Substitutions in a minibinder against 6-carboxy-5,6,7,8-tetrahydropterin synthase

Target, 6-carboxy-5,6,7,8-tetrahydropterin synthase from Gemmatimonadota: MFLLNVKASYDSAHFLRNYKGKCENLHGHHYVVEAGLAFEDVGEGGMAFDFGDAKRHLRAIANELDHRNINDIPPFTELEPSAENQARWIFQQMQARLGAEGQNLVYVKVWETPNQWAQYSPKPTW

Starting binder: GIERVEIDAKKGSMIFEVDGKKVQMDFADPDMSEKSFLEYLLNMGSDKGRSIEGGAESVANMAKSQLKLSDEEFAELKKKIAERLKELEKLQ

Structure prediction before any mutation:
Amino acid sequence: MFLLNVKASYDSAHFLRNYKGKCENLHGHHYVVEAGLAFEDVGEGGMAFDFGDAKRHLRAIANELDHRNINDIPPFTELEPSAENQARWIFQQMQARLGAEGQNLVYVKVWETPNQWAQYSPKPTW
Amino acid sequence: GIERVEIDAKKGSMIFEVDGKKVQMDFADPDMSEKSFLEYLLNMGSDKGRSIEGGAESVANMAKSQLKLSDEEFAELKKKIAERLKELEKLQ
């Protein structure tokens, strides 16, 4: 069993609509997002999956959020753009982009700062 | 016009005031030192490495929809943020 991890970053702001006391303030972050893919074995060329392909897909998703207020981007026009909801949404986007290897995606982790993160896995890895 | 651009490195926050509208932006890790906060801002746009211009552009873009900026106001906001980042860098 092999676990592959790729990461990308994006710079975004948001506000939480239901968070009392700070709904008028923006929260800016240099986000780092990680995606983990699990494979039972290596394939042709001794690789379980091409890191370049995984990184390219994750980078494309990050670019949709980069340099923006996430509250302006569906589904976050309605859904709170918390790190938890971003991790789940990015998982869903990454899974779709991976096609057949989407079944190998096991987690997405979003770091709001170097010290705090939220992770989504449809099956808990804990 | 741009009436106020303040960066409070101790609090890790910024205040922008444009055309009478005030926006506060918090970069919420209270455990960052002032030096670490500056580096956090300068590494925004991080695929290209550390830059004042990259940091200023990222911050201005993040605030853009809340401030309803004209193209001229956006360019001026970026310039003023870059000036404040330069001032903070000199204090290091």

All structures here are predicted, and every binding outcome is computed from their interfaces rather than measured.

1. Problem: Comment on whether F27→T, in the binder's third strand, favours or disfavours predicted binding. Solution: It disfavours binding. F27 lies against target G28, beside the backbone hydrogen bonds that join this strand to the target. With threonine, the binder cannot be placed reliably. Glycine has no side chain, so a broad ring may cover it in a way that small, polar threonine cannot. The starting design remains the running best.

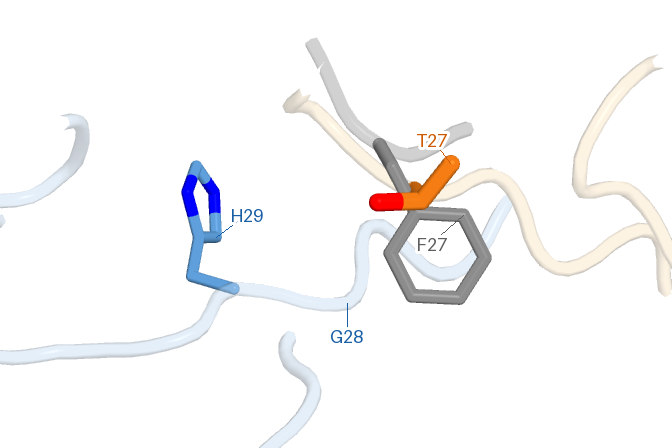
F27→T near target G28 and H29, with the old side chain gray, the new one orange and target residues blue. Throughout, dashed lines are the polar contacts of just the one model drawn; only those that persist from model to model count as bonds in the text.

2. Problem: Is the M62→W variant, altered in the binder's second helix, a predicted improvement over the running best? Solution: No, it is a large step backward. M62 fits against target D11, S12 and A13, whereas the tryptophan variant has no dependable bound arrangement. Methionine is slender and flexible, and a rigid double ring probably cannot follow the same surface.

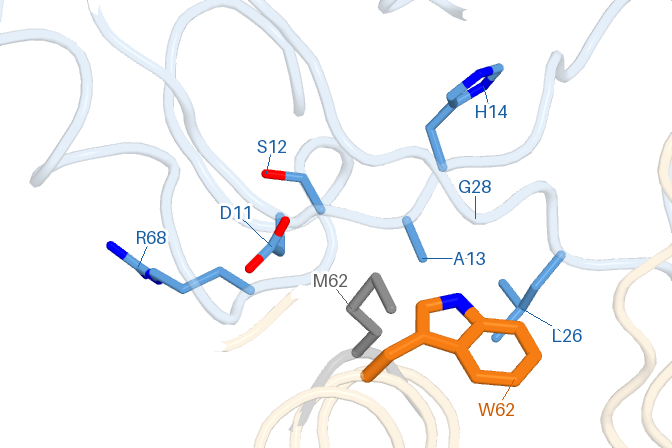
M62→W, laid onto the earlier design's pose, with target D11, S12, A13, H14, L26, G28 and R68.

3. Problem: What is the predicted verdict on M62→D? Solution: Strongly detrimental. Again the model cannot settle on a complex. Aspartate is shorter than methionine and would bring a negative charge near target D11. Taken with tryptophan, this suggests that the site needs both nonpolar character and the right shape. M62 stays.

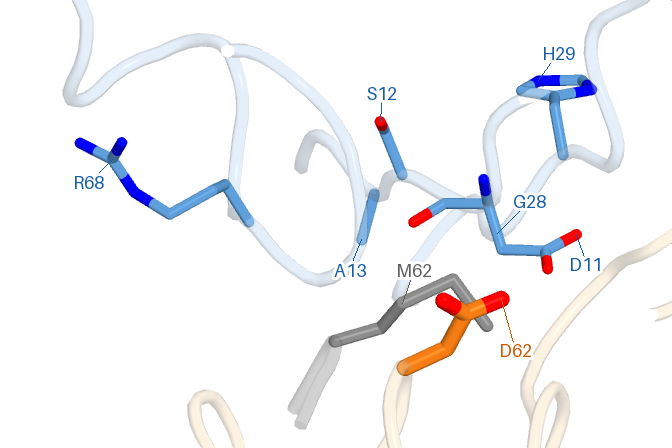
M62→D with target D11, S12, A13, G28, H29 and R68.

4. Problem: Is predicted binding gained or reduced with G45→H + N61→T + M62→K? Solution: Greatly reduced. In the running best, the backbone of loop residue G45 hydrogen-bonds to target D11, N61 rests on target H67, and M62 covers target D11 to A13. The variant docks with no certainty. Burying a lysine charge at 62 is a plausible cause, but the three effects cannot be separated.

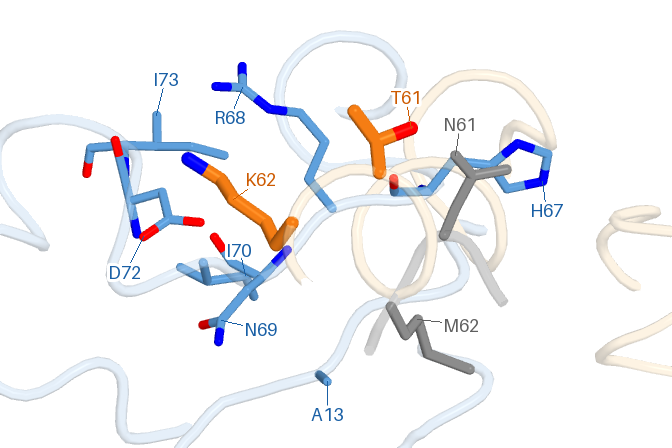
M62→K and N61→T, laid onto the earlier design's pose, with target A13, H67, R68, N69, I70, D72 and I73.

5. Problem: Comment on whether F27→W + M44→D + A63→G favours or disfavours predicted binding. Solution: It strongly disfavours binding. Originally F27 meets target G28, M44 in the first helix meets target D11 and H30, and A63 grazes target L26. The variant yields no trustworthy complex. A larger ring could crowd the strand, aspartate could repel target D11, and glycine could loosen the second helix, but none is tested alone.

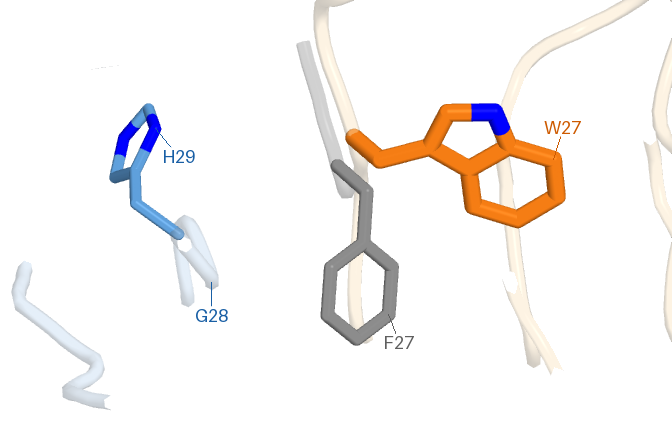
F27→W, laid onto the earlier design's pose, with target G28 and H29.

6. Problem: Is the A28→V variant, altered in the third strand, expected to improve on the running best? Solution: No, it is on par. A28 brushes target T113, and valine adds only glancing contact with target G28 and H29. Elsewhere, binder Y40 gains a hydrogen bond to target D11 and leaves target H29, while the M44 backbone bonds to target H67. Binder D29 loses its hydrogen bonds to target T113 and N115. These changes may offset each other, and A28 is kept.

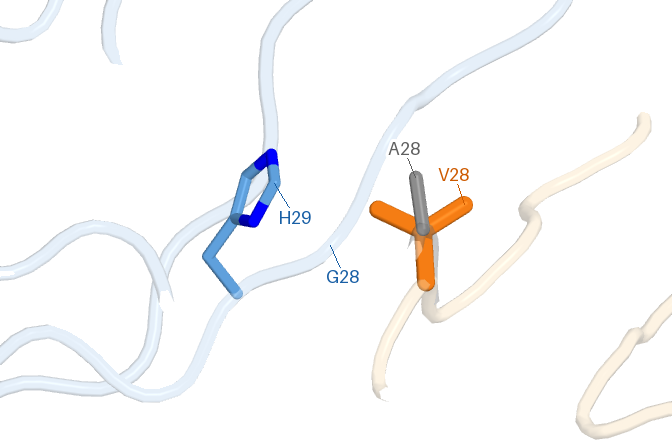
A28→V with target G28 and H29.

7. Problem: What is the predicted verdict on M44→I? Solution: Detrimental. M44 reaches target D11 and H30, but isoleucine holds no steady contact, and binder Y40 also slips off target H29. Both side chains are nonpolar, so the likely difference is shape: isoleucine branches near the backbone and lacks methionine's reach.

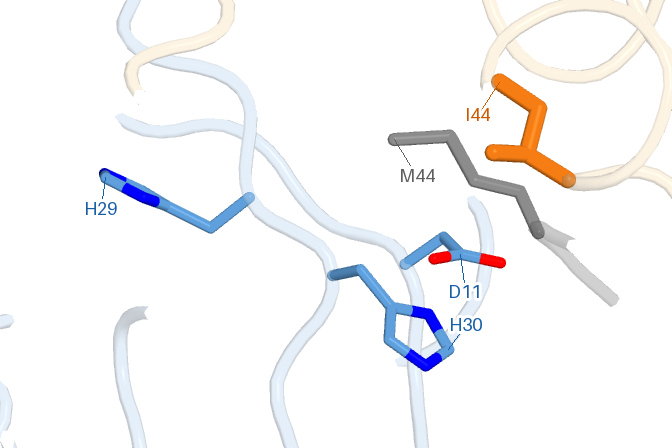
M44→I with target D11, H29 and H30.

8. Problem: Is predicted binding gained or reduced with A63→V, in the second helix? Solution: Gained. Alanine only skims target L26, whereas valine sits firmly against it, joining binder V23 and M25 around that leucine. The shifts at binder Y40, M44 and D29 match those seen with A28→V, which brought no benefit, so the added nonpolar contact is the likelier explanation. This variant becomes the running best.

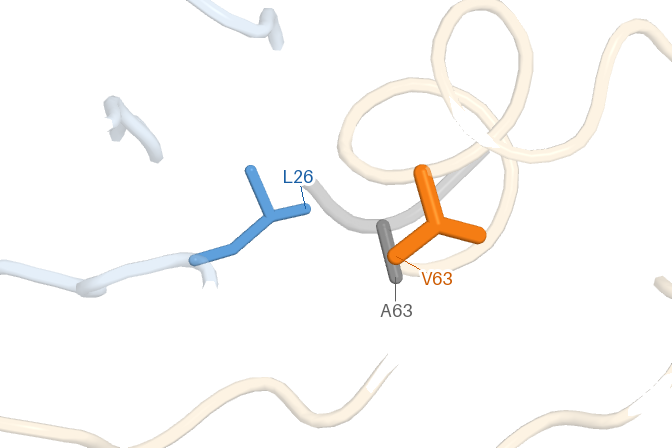
A63→V with target L26.

9. Problem: Comment on whether A28→D + D29→Y + Q66→E favours or disfavours predicted binding. Solution: It favours binding. Where A28 made only light contact, D28 forms a backbone hydrogen bond with target G28 and leans on target H29 and T113. Position 29 has no steady partner before or after, and E66 lies against target F15 and L26 as Q66 did. Binder P30 gains contact with target T113 and P114, and binder Q24 with target N25. Longer strand pairing may explain the gain, though no single substitution can be credited. All three enter the running best.

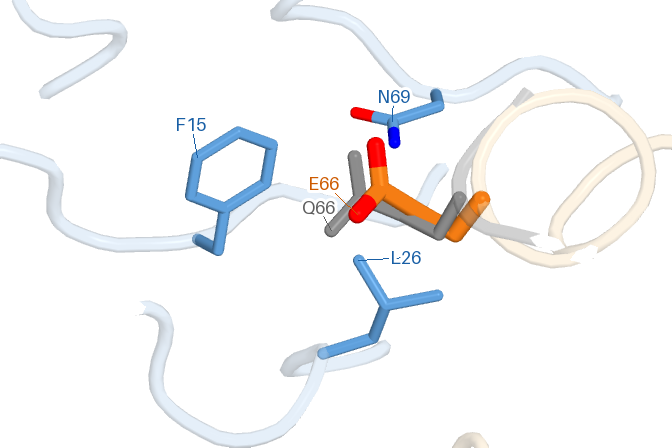
Q66→E with target F15, L26 and N69.

10. Problem: Is the D28→E + Y40→F + M62→A variant a predicted improvement over the running best? Solution: No, it is a large step backward, and its placement on the target is uncertain. Glutamate lengthens the residue paired with target G28. Phenylalanine lacks the hydroxyl with which Y40 can bond to target D11. Alanine removes most of a side chain that now spans target D11, S12, A13 and H67. The loss fits the other results at 62, but any of the three could contribute.

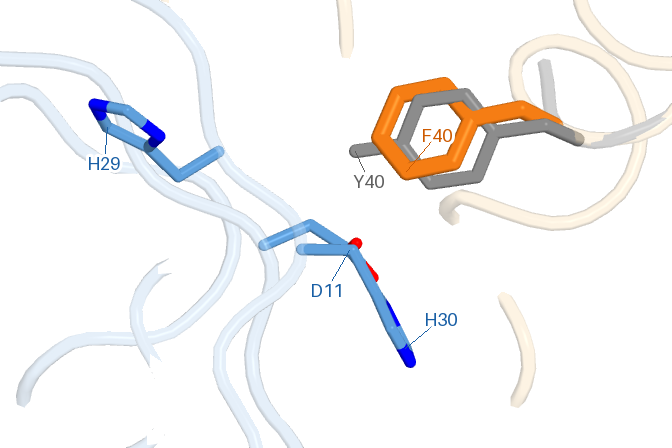
Y40→F, laid onto the earlier design's pose, with target D11, H29 and H30.

11. Problem: What is the predicted verdict on S58→A, in the second helix? Solution: Beneficial. Serine both touches and hydrogen-bonds to target H67, and alanine keeps only the touch. The contacts alone do not explain the gain. Alanine favours helices and has no hydroxyl to strip of water, which may outweigh the lost bond. A58 joins the running best.

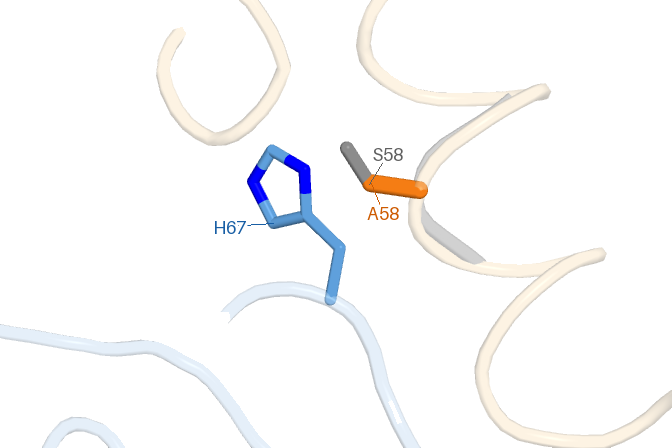
S58→A with target H67.

12. Problem: Is predicted binding gained or reduced with K48→Y, in a binder loop? Solution: Neither; it is essentially unchanged. Lysine and tyrosine both lack a lasting contact with the target, so the new ring apparently has nothing to cover. K48 stays.

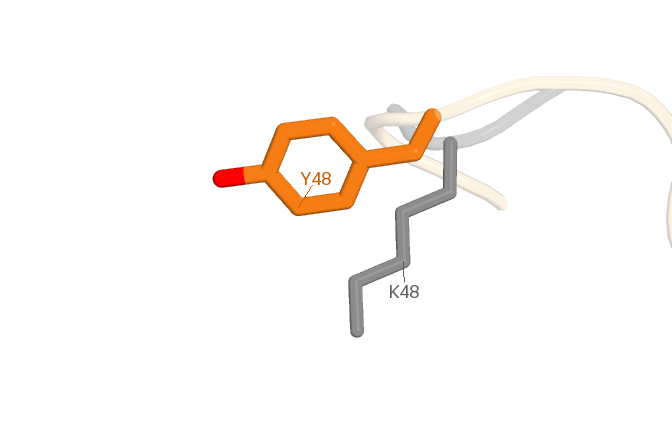
K48→Y, with no target residue close enough to draw.

13. Problem: Comment on whether D8→N, in the binder's first strand, favours or disfavours predicted binding. Solution: It does neither. The substitution removes a charge while keeping nearly the same shape, at a position that does not engage the target in either form. D8 stays.

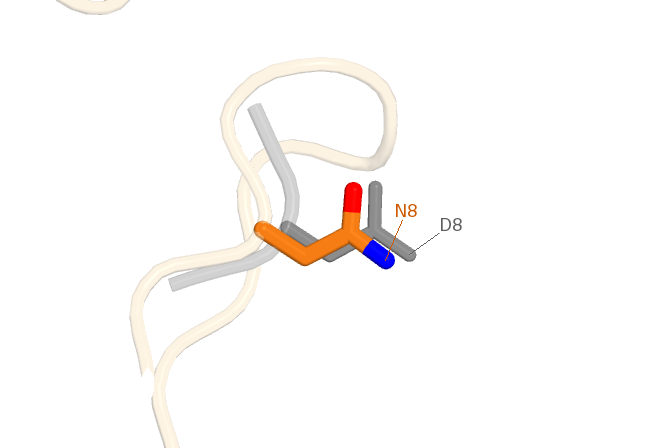
D8→N, with no target residue close enough to draw.

14. Problem: Is the Y40→H + D47→K + K68→G variant expected to improve on the running best? Solution: No, it is a step backward. H40 keeps the hydrogen bond to target D11 and the contact with target H30, but loses tyrosine's close fit against D11. Binder loop positions 47 and 68 have no steady target contact before or after. The smaller ring, the charge reversal or a more flexible loop could each matter, and the contacts do not decide among them.

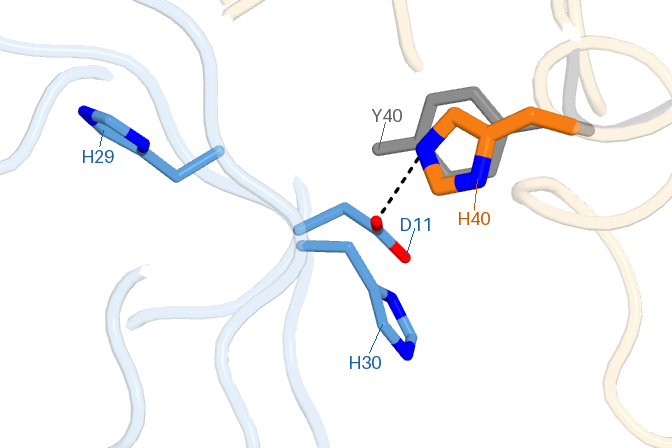
Y40→H with target D11, H29 and H30.

15. Problem: What is the predicted verdict on F74→M, in the binder's third helix? Solution: Neutral. Neither residue makes sustained contact with the target, and the binder appears to tolerate one large nonpolar side chain in place of another here. F74 stays.

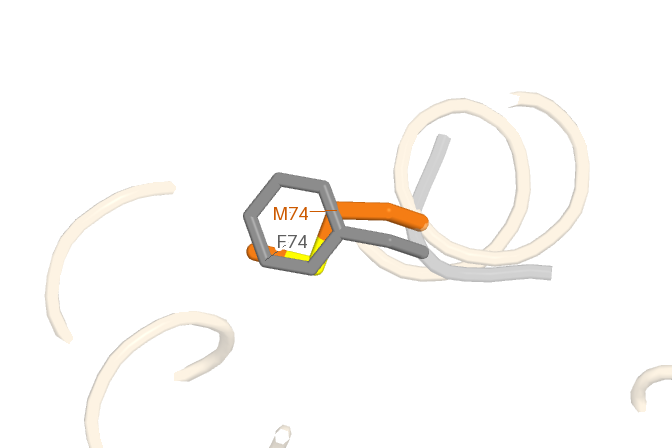
F74→M, with no target residue close enough to draw.

16. Problem: Is predicted binding gained or reduced with A58→L? Solution: Reduced. Leucine still meets target H67, but binder M62 loses its own contact with that histidine. The extra bulk probably disturbs the fit of the helix. Alanine fares better than both serine and leucine, which suggests that this spot suits a small nonpolar residue, and it is retained.

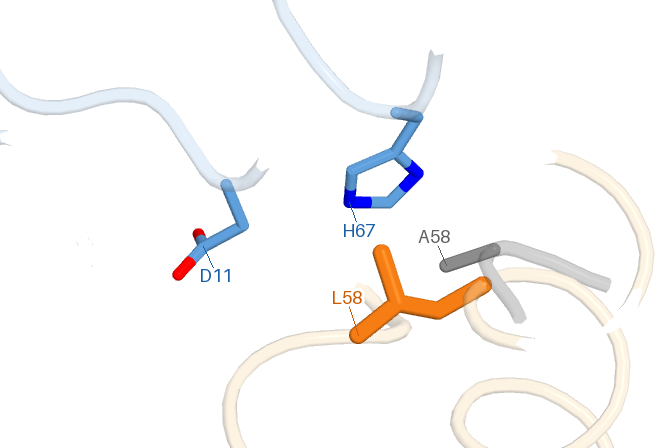
A58→L with target D11 and H67.

17. Problem: Comment on whether Y40→H + G55→A + E73→D favours or disfavours predicted binding. Solution: It does neither. This time H40 has no steady hold on target D11 or H30, and binder P30 loses target T113. Binder positions 55 and 73 have no regular target partner in either design. The contacts do not explain the level outcome. Alanine might compensate by stabilising the second helix, but that is untested, and Y40→H evidently does not always bring a net loss. The running best stands.

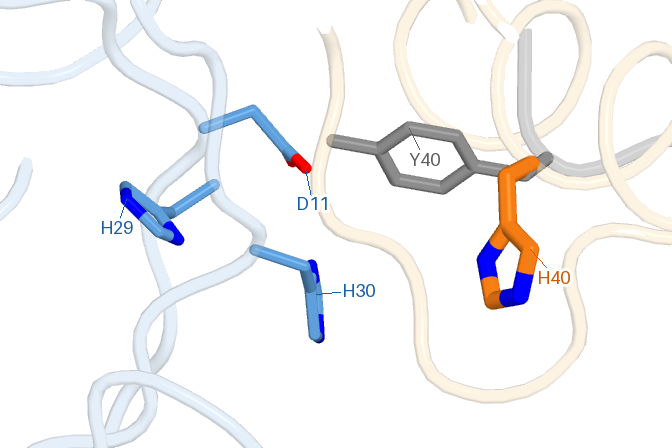
Y40→H with target D11, H29 and H30.

18. Problem: Is the G45→S variant a predicted improvement over the running best? Solution: No, it is on par. In the running best, G45 only grazes target H67, and serine does the same. The loop seems to have room for a small side chain without gaining from it, so G45 stays.

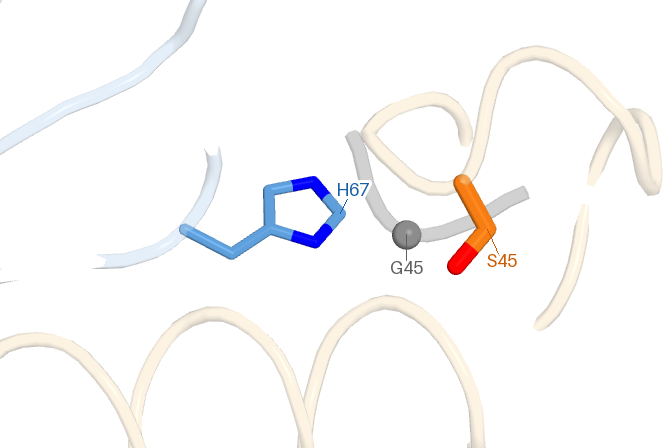
G45→S with target H67.

The overall best is the design from variant 11, which carries A28→D + D29→Y + S58→A + A63→V + Q66→E. It is predicted to bind far better than the start, and its interface is modelled with confidence.

Final binder: GIERVEIDAKKGSMIFEVDGKKVQMDFDYPDMSEKSFLEYLLNMGSDKGRSIEGGAEAVANMVKSELKLSDEEFAELKKKIAERLKELEKLQ

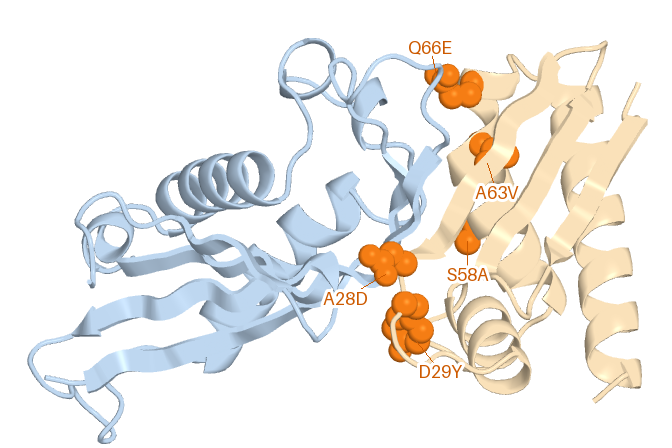
The final complex, with the target pale blue, the binder pale orange and side chains that differ from the start as orange spheres.

The predictions favour a binder strand that pairs with the target backbone, through binder Q24, D26 and D28 against target L26 and G28. Phenylalanine suits binder position 27, over target G28, and nonpolar V23, M25 and V63 gather around target L26, with E66 alongside reaching target F15. Beyond the strand, binder P30 covers target T113 and P114. Binder Y29 meets target H30 in the final model, although that contact was not steady when the tyrosine first appeared.

On the binder's helices, the predictions favour long, flexible methionines at 62, across target D11 to A13, H67 and R68, and at 44, beside target D11. Position 58 does best with alanine against target H67. Y40 offers a hydrogen bond to target D11 and a ring against target H30, though its individual worth is unresolved. Binder N61 against target H67 and the bond from binder S65 to target D72 persist from the start, without being tested alone.

The changes to avoid, by these predictions, are a charge or a bulky ring at binder position 62, where every replacement occurs in a much poorer variant, along with threonine at 27, isoleucine at 44 and leucine at 58. The substitutions tried at binder positions 8, 48 and 74, which have no steady target contact, make no appreciable computed difference.